# Side-chain replacements in an antibody Fv against a DUF4783 protein

The target was a DUF4783 domain-containing protein from Chitinophagaceae.

Target sequence: MINMKKIFLLAGLGWLLMSFTVQSDTENIINSLKLGDAKAVAAYFDAYIDLTLPGKDDIKNIGKNQAGITLKSFFDDVGVNGFDLTSQRESGNTMYIAGKLQTKDKGYNITMLLKNRDGKHQIISVRIN

Starting Fv, numbered sequentially along each chain: VH: EVQLVQSGAEVKKPGSSVKVSCKASGGTFSSYYISWVRQAPGQGLEWMGGIKPSKGKTNYAQKFQGRVTITADESTSTAYMELSSLRSEDTAVYYCARTEGDYNPGGIDSWGQGTLVTVSS VL: NFMLTQPHSVSESPGKTVTISCTRSSGSIRDIAVYWYQQRPGSAPTTVIYRGDERASGVPDRFSGSIDSSSNSASLTISGLKTEDEADYYCQSSDLQRREMVFGGGTKLTVL

Co-folded model of the target and the binder:
Amino acid sequence: MINMKKIFLLAGLGWLLMSFTVQSDTENIINSLKLGDAKAVAAYFDAYIDLTLPGKDDIKNIGKNQAGITLKSFFDDVGVNGFDLTSQRESGNTMYIAGKLQTKDKGYNITMLLKNRDGKHQIISVRIN
Amino acid sequence: EVQLVQSGAEVKKPGSSVKVSCKASGGTFSSYYISWVRQAPGQGLEWMGGIKPSKGKTNYAQKFQGRVTITADESTSTAYMELSSLRSEDTAVYYCARTEGDYNPGGIDSWGQGTLVTVSS
Amino acid sequence: NFMLTQPHSVSESPGKTVTISCTRSSGSIRDIAVYWYQQRPGSAPTTVIYRGDERASGVPDRFSGSIDSSSNSASLTISGLKTEDEADYYCQSSDLQRREMVFGGGTKLTVL
Repeated sequence: MINMKKIFLLAGLGWLLMSFTVQSDTENIINSLKLGDAKAVAAYFDAYIDLTLPGKDDIKNIGKNQAGITLKSFFDDVGVNGFDLTSQRESGNTMYIAGKLQTKDKGYNITMLLKNRDGKHQIISVRIN
Repeated sequence: EVQLVQSGAEVKKPGSSVKVSCKASGGTFSSYYISWVRQAPGQGLEWMGGIKPSKGKTNYAQKFQGRVTITADESTSTAYMELSSLRSEDTAVYYCARTEGDYNPGGIDSWGQGTLVTVSS
Repeated sequence: NFMLTQPHSVSESPGKTVTISCTRSSGSIRDIAVYWYQQRPGSAPTTVIYRGDERASGVPDRFSGSIDSSSNSASLTISGLKTEDEADYYCQSSDLQRREMVFGGGTKLTVL
């Protein structure tokens, strides 16, 4: 029979492992921005998003995969290597994340709009200027 | 609540030009992208081009490049489409239509009533 | 560039369900949103479906849109058909590279 101390340790370890593997969507998005990882950010896109990049026209309802390719191309072109969060606000099922992307030359303002659907946050709009 | 009102029907001879107007009301004209779409009798819808009035930025379908000119006047909230070197195949109903966005527009959310242009000798 | 192919016509009885397909010839149907327009005889078109599945304001619940990646197509489904649904239906997408709107050829729906 397993010792009672070992049973409590195994149960506690299970809770820790569960806690360690679960991060909030917003924490993951912010960390991905800090790493300049556009692909990881794009994993949180809704099926269609609105996308605005500096010096380019607005694109309404671009598909998730095309949006990801486009964002990655921008991050690679300007050399995104960091992110400074300036504002994060949630009201009802809508969240705003705003901050500044860091590069070698200049920073870029980024604003994201997210929808909370049953505890999952999906990006529906990205504006970089 | 956005309304697009077009100029009246026209009868034109081959080789001439036609200019159709589209006056917008409701909403903010500077935020519009105005497209022009035509429909020949018994045929489908065909996009011709469009304009973002606040930027003066135009897009033209390749088929109409060189024959179509699209302009806008922000002071009157009016867009214009001029088609030159008219042929009998240009007989169609010409619609103006609004989208949001720039020259890679999303979907159309408002349609004008249409303007019949008849090209006959 | 790509084409959007629709059946020329479909027909069905009142109260039944009809599905109108819109197949994209190259590139993914998911690259950008697909829209649906209804045109009754003698009238300008009206928008019925945004973004492949979102109904426009005032459009009945019996109209629905869907996207199928495996067939590279969008579909408009009309359940509980009524005689006022008799119209031409067009799908529309955009060519991101050419910066052009692309319309399907249109489908004439007859309600018998």

All structures and outcomes were predicted by computation, and none was measured experimentally.

## 1. Light-chain L96F

With light-chain L96F in place, the binder was predicted to bind far worse than its parent, the starting design. Leu96, in CDR-L3, had packed against target Ile62. The variant could not be placed reliably on the target, so poor accommodation of the larger, rigid ring was only a possible explanation.

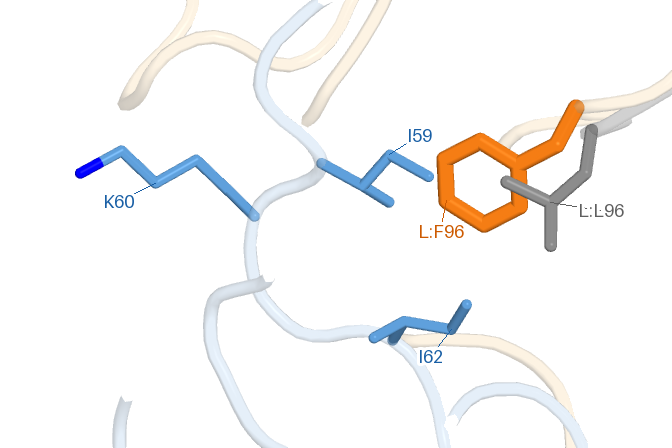
Light-chain L96F overlaid on the parent's pose, with the old side chain gray, the new one orange, and target Ile59, Lys60 and Ile62 blue. In every panel, a dashed line is a polar contact in that particular model; the description keeps to bonds found in a majority of the models.

## 2. Heavy-chain K52R

Carrying heavy-chain K52R, the binder was expected to attach far less firmly than the parent. Lys52, in CDR-H2, had made no consistent target contact, and the arginine variant gave no dependable complex. The contacts did not explain why a charge-preserving replacement cost so much.

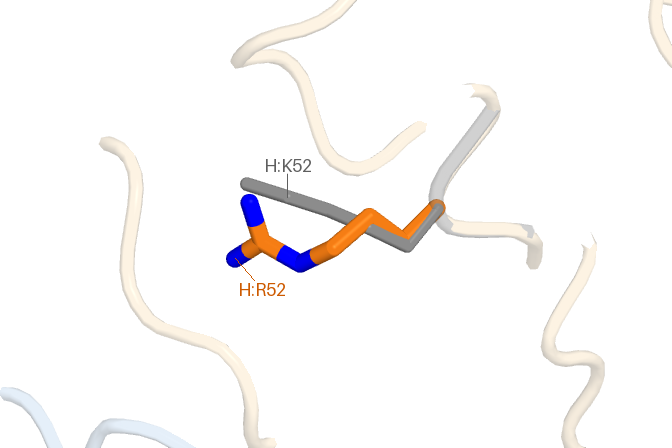
Heavy-chain K52R overlaid on the parent's pose, with no target residue near enough to draw.

## 3. Light-chain D31H

The computed affinity of the light-chain D31H variant fell far below the parent's. Asp31, in CDR-L1, had formed a backbone-to-backbone hydrogen bond with target Gly63 and rested against target Gln66. The variant's binding mode was uncertain, but an imidazole ring may have been too bulky beside the helix bearing Gln66.

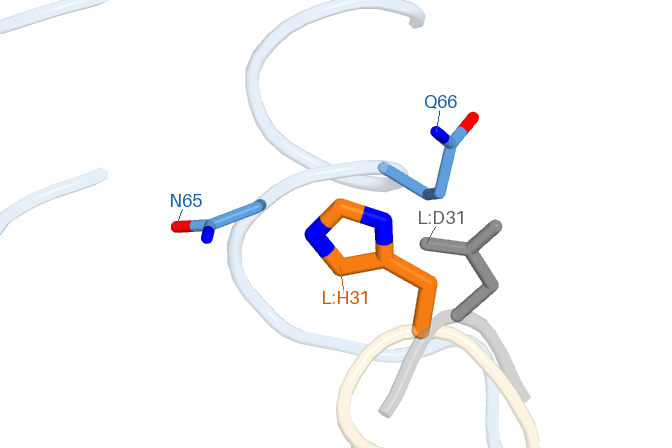
Light-chain D31H overlaid on the parent's pose, beside target Asn65 and Gln66.

## 4. Light-chain R30D + D31V

Next to the parent, the light-chain R30D + D31V variant was predicted to bind better, and it became the new parent. Val31 kept the backbone bond to target Gly63 and the packing against Gln66, so neither required a carboxylate. Asp30, like the arginine before it, only grazed target Tyr48 and Gly63, and it also brushed Asn65. Elsewhere, light-chain Arg51 gained packing against target Tyr48, while light-chain Leu96 lost its contact with target Ile62. Neither replacement could be credited separately.

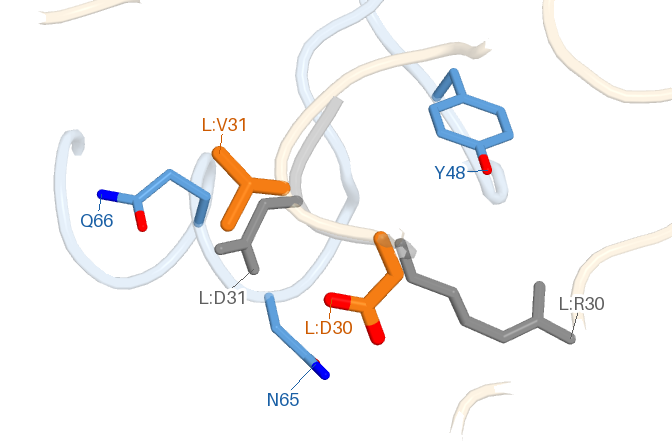
Light-chain R30D + D31V with target Tyr48, Asn65 and Gln66.

## 5. Heavy-chain K52R + light-chain Y35I

With heavy-chain K52R + light-chain Y35I in place, predicted binding improved, and both were carried forward. Arg52 made glancing contact with target Asp58. Ile35, lacking the tyrosine hydroxyl, gave up a hydrogen bond to target Asn61, while light-chain Arg51 gained a salt bridge with target Asp50 that may have outweighed the loss. Since K52R alone had fared badly in trial 2, its effect apparently depended on the rest of the sequence.

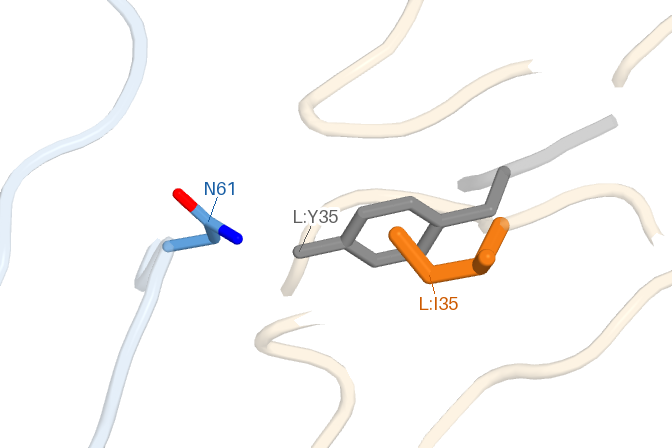
Light-chain Y35I beside target Asn61.

## 6. Heavy-chain R52G + light-chain R51P

Carrying heavy-chain R52G + light-chain R51P, the binder was expected to hold the target far less firmly than the parent. Arg51, in CDR-L2, had formed a salt bridge with target Asp50 and hydrogen bonds to Asn61 and the Tyr48 backbone. Proline, with neither charge nor hydrogen-bond donors, kept only the packing against Asn61. Gly52 lost the faint contact with target Asp58, and heavy-chain Glu100 no longer lay against target Lys60. Losing the Arg51 network was a likely cause, although it was not tested alone.

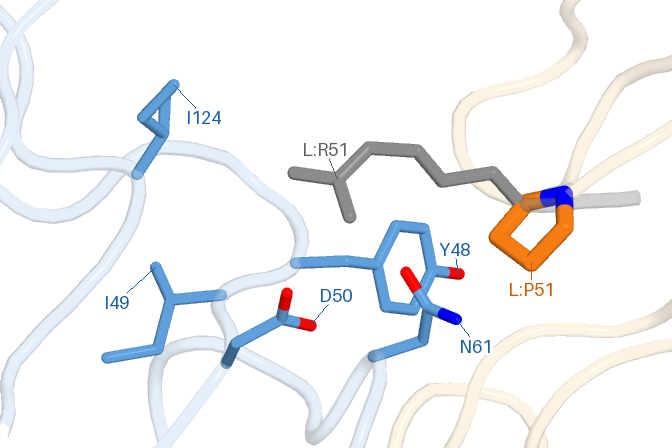
Light-chain R51P with target Tyr48, Asp50 and Asn61 among its neighbors.

## 7. Heavy-chain E100Q

The modelled affinity of the heavy-chain E100Q variant was about on par with that of the parent, which was retained. Both side chains at this CDR-H3 position packed against target Lys60. Glutamine has nearly the shape of glutamate without its charge, suggesting that the contact relied more on fit than on electrostatic attraction.

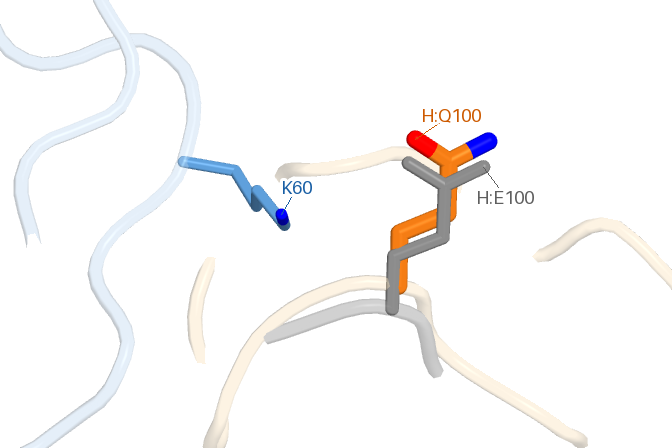
Heavy-chain E100Q beside target Lys60.

## 8. Heavy-chain Y103F + light-chain I32Y

Compared with the parent, the heavy-chain Y103F + light-chain I32Y variant was predicted to bind far worse. Tyr103 had hydrogen-bonded to target Asp57 and packed against Asp57 and Ile59, while Ile32 had lain against target Asn61 and Ile62. No reliable complex emerged for the variant. Removing the hydroxyl at 103, crowding position 32 with a ring, or both could have been responsible.

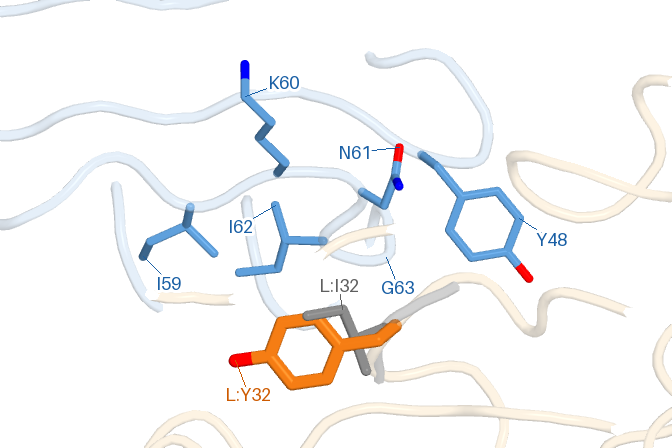
Light-chain I32Y with target Tyr48 and the stretch from Ile59 to Gly63.

## 9. Heavy-chain E100K + light-chain R51Y

With heavy-chain E100K + light-chain R51Y in place, predicted binding was far weaker than the parent's. The variant's position on the target could not be established. Lysine may have been repelled by target Lys60, against which Glu100 had packed, and tyrosine could not reproduce the salt bridge from Arg51 to target Asp50. The two effects were not separated.

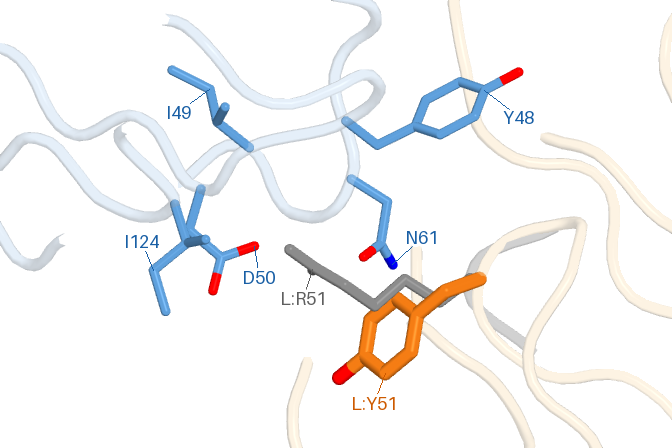
Light-chain R51Y near target Tyr48, Asp50 and Asn61.

## 10. Heavy-chain E100P + N104L

Carrying heavy-chain E100P + N104L, the binder was expected to attach much more loosely than the parent. Both original residues had packed against target Lys60, and Asn104 had also hydrogen-bonded to its backbone. Pro100 made no lasting contact, and Leu104, lacking a side-chain amide, merely brushed Lys60. Heavy-chain Asp102 also lost contact with target Asp57, suggesting that CDR-H3 had shifted.

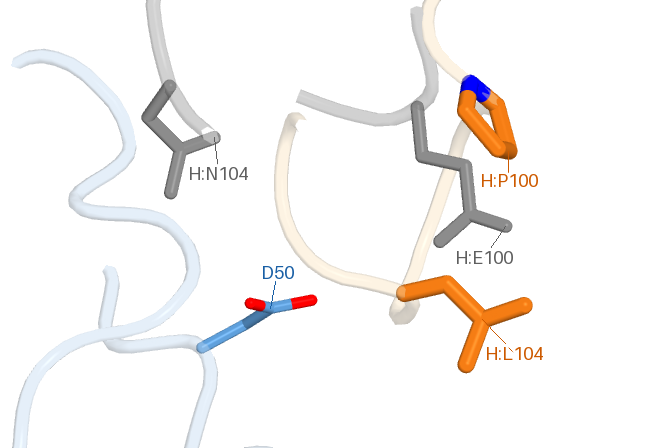
Heavy-chain E100P + N104L, with the parent overlaid on the variant's pose and target Asp50 drawn.

## 11. Light-chain M101A

In silico, the light-chain M101A variant's predicted affinity improved over the parent's, and the replacement was kept. Neither methionine nor alanine at this CDR-L3 position touched the target consistently, so direct contacts did not explain the gain. The smaller side chain may have let nearby loops settle differently.

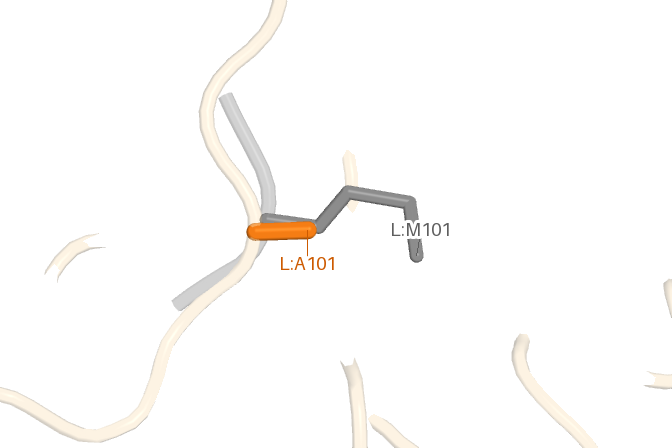
Light-chain M101A, with no target residue near enough to draw.

## 12. Light-chain L96F

Next to the updated parent, the light-chain L96F variant was predicted to bind worse. In this parent, Leu96 packed against target Ile59 and Ile62. Phenylalanine kept both contacts and reached target Gln66, but heavy-chain Asn104 lost its packing against target Lys60. The ring may have suited the hydrophobic patch chemically while disturbing the fit nearby.

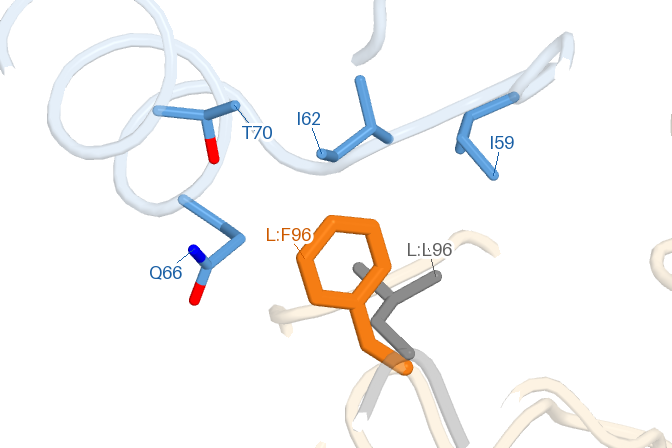
Light-chain L96F with target Ile59, Ile62, Gln66 and Thr70.

## 13. Heavy-chain R52K + light-chain D30I

With heavy-chain R52K + light-chain D30I in place, the binder was predicted to bind far worse. The parent's Arg52 by now formed a salt bridge with target Asp58, which the shorter lysine did not maintain despite its equal charge. Ile30, like Asp30, only skimmed the target. Heavy-chain Tyr103 and light-chain Leu96 lost their packing against target Ile59, as did light-chain Val31 against target Gln66. This wider loosening could not be assigned to either replacement alone.

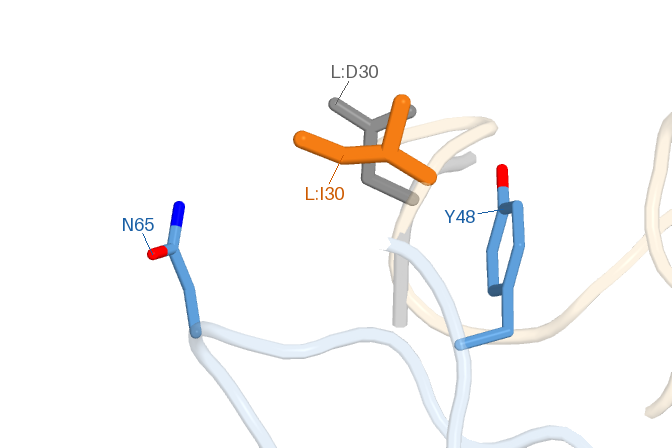
Light-chain D30I with target Tyr48 and Asn65.

## 14. Light-chain L96N

Carrying light-chain L96N, the binder was expected to attach far less firmly than the parent. Leucine's packing against target Ile59 and Ile62 dwindled to a marginal contact with Ile59. Asparagine is broadly similar in shape but polar, and was probably a poor partner for the two aliphatic side chains.

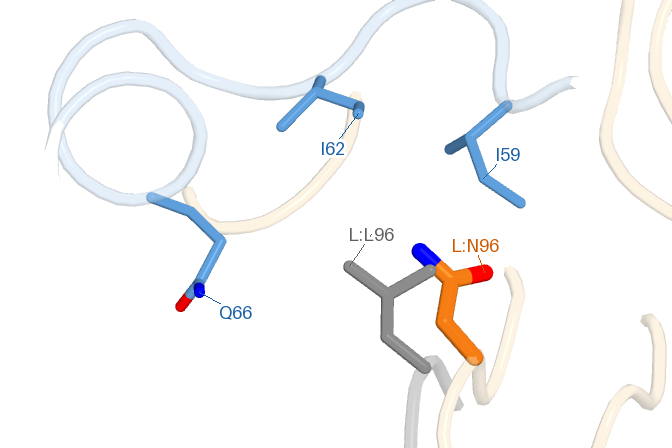
Light-chain L96N with target Ile59, Ile62 and Gln66.

## 15. Light-chain L96Y

The computed affinity of the light-chain L96Y variant declined sharply relative to the parent's. Tyrosine kept the contact with target Ile59 but exchanged Ile62 for Gln66. The backbone of heavy-chain Pro105 gained a hydrogen bond to target Asn61, while heavy-chain Asn104 lost its packing against target Lys60. As with phenylalanine, the ring appeared too large, and its hydroxyl may have worsened the mismatch.

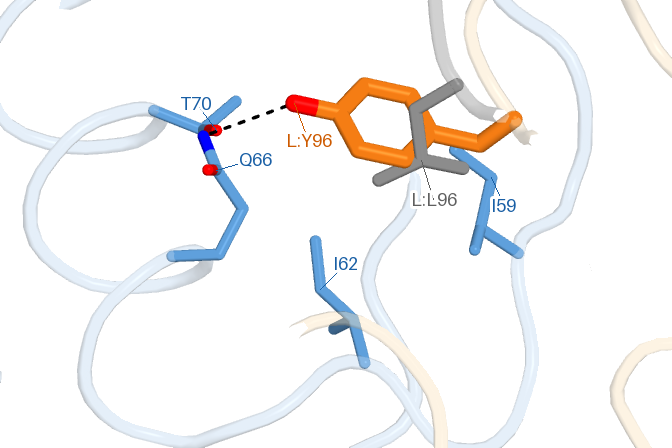
Light-chain L96Y with target Ile59, Ile62, Gln66 and Thr70.

## Final design and target preferences

The best design came from trial 11 and was predicted to bind far better than the starting Fv, with a confidently modelled interface. It carried heavy-chain K52R and light-chain R30D + D31V + Y35I + M101A.

Final Fv: VH: EVQLVQSGAEVKKPGSSVKVSCKASGGTFSSYYISWVRQAPGQGLEWMGGIRPSKGKTNYAQKFQGRVTITADESTSTAYMELSSLRSEDTAVYYCARTEGDYNPGGIDSWGQGTLVTVSS VL: NFMLTQPHSVSESPGKTVTISCTRSSGSIDVIAVIWYQQRPGSAPTTVIYRGDERASGVPDRFSGSIDSSSNSASLTISGLKTEDEADYYCQSSDLQRREAVFGGGTKLTVL

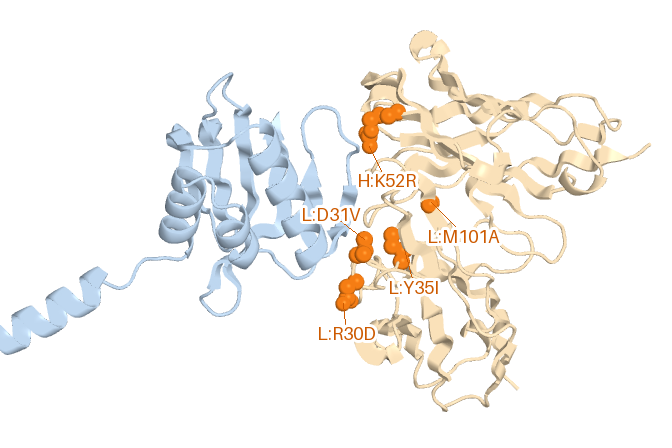
The final complex, with the target pale blue, the binder pale orange, and side chains that differ from the start as orange spheres.

The predictions favored a binder that followed the target from the acidic Asp57–Asp58 loop along the Ile59–Gly63 strand. Basic side chains met the loop: heavy-chain Arg52 paired with target Asp58, and heavy-chain Lys57 and light-chain Arg99 with target Asp57. Polar CDR-H3 residues supplied hydrogen bonds, heavy-chain Tyr103 to target Asp57 and heavy-chain Asn104 to the backbone of target Lys60. Heavy-chain Asp102 bonded to the backbone of target Asp58 despite the nearby like charges, and was never varied. Heavy-chain position 100 accepted glutamate or glutamine.

On the light chain, the predictions favored arginine at 51 to engage target Tyr48, Asp50 and Asn61, and a medium-sized aliphatic residue, leucine, at 96 against target Ile59 and Ile62. The compact light-chain Val31 and Ala33 held the strand through backbone hydrogen bonds, and alanine was preferred to methionine at 101 without any consistent contact.

Single replacements argued against aromatic or polar residues at light-chain 96 and histidine at light-chain 31. Paired replacements argued, less specifically, against removing light-chain Arg51, heavy-chain Arg52 once established, or the hydrogen-bonding groups of heavy-chain Tyr103 and Asn104. With the same reservation, the predictions disfavored tyrosine at light-chain 32 and lysine or proline at heavy-chain 100.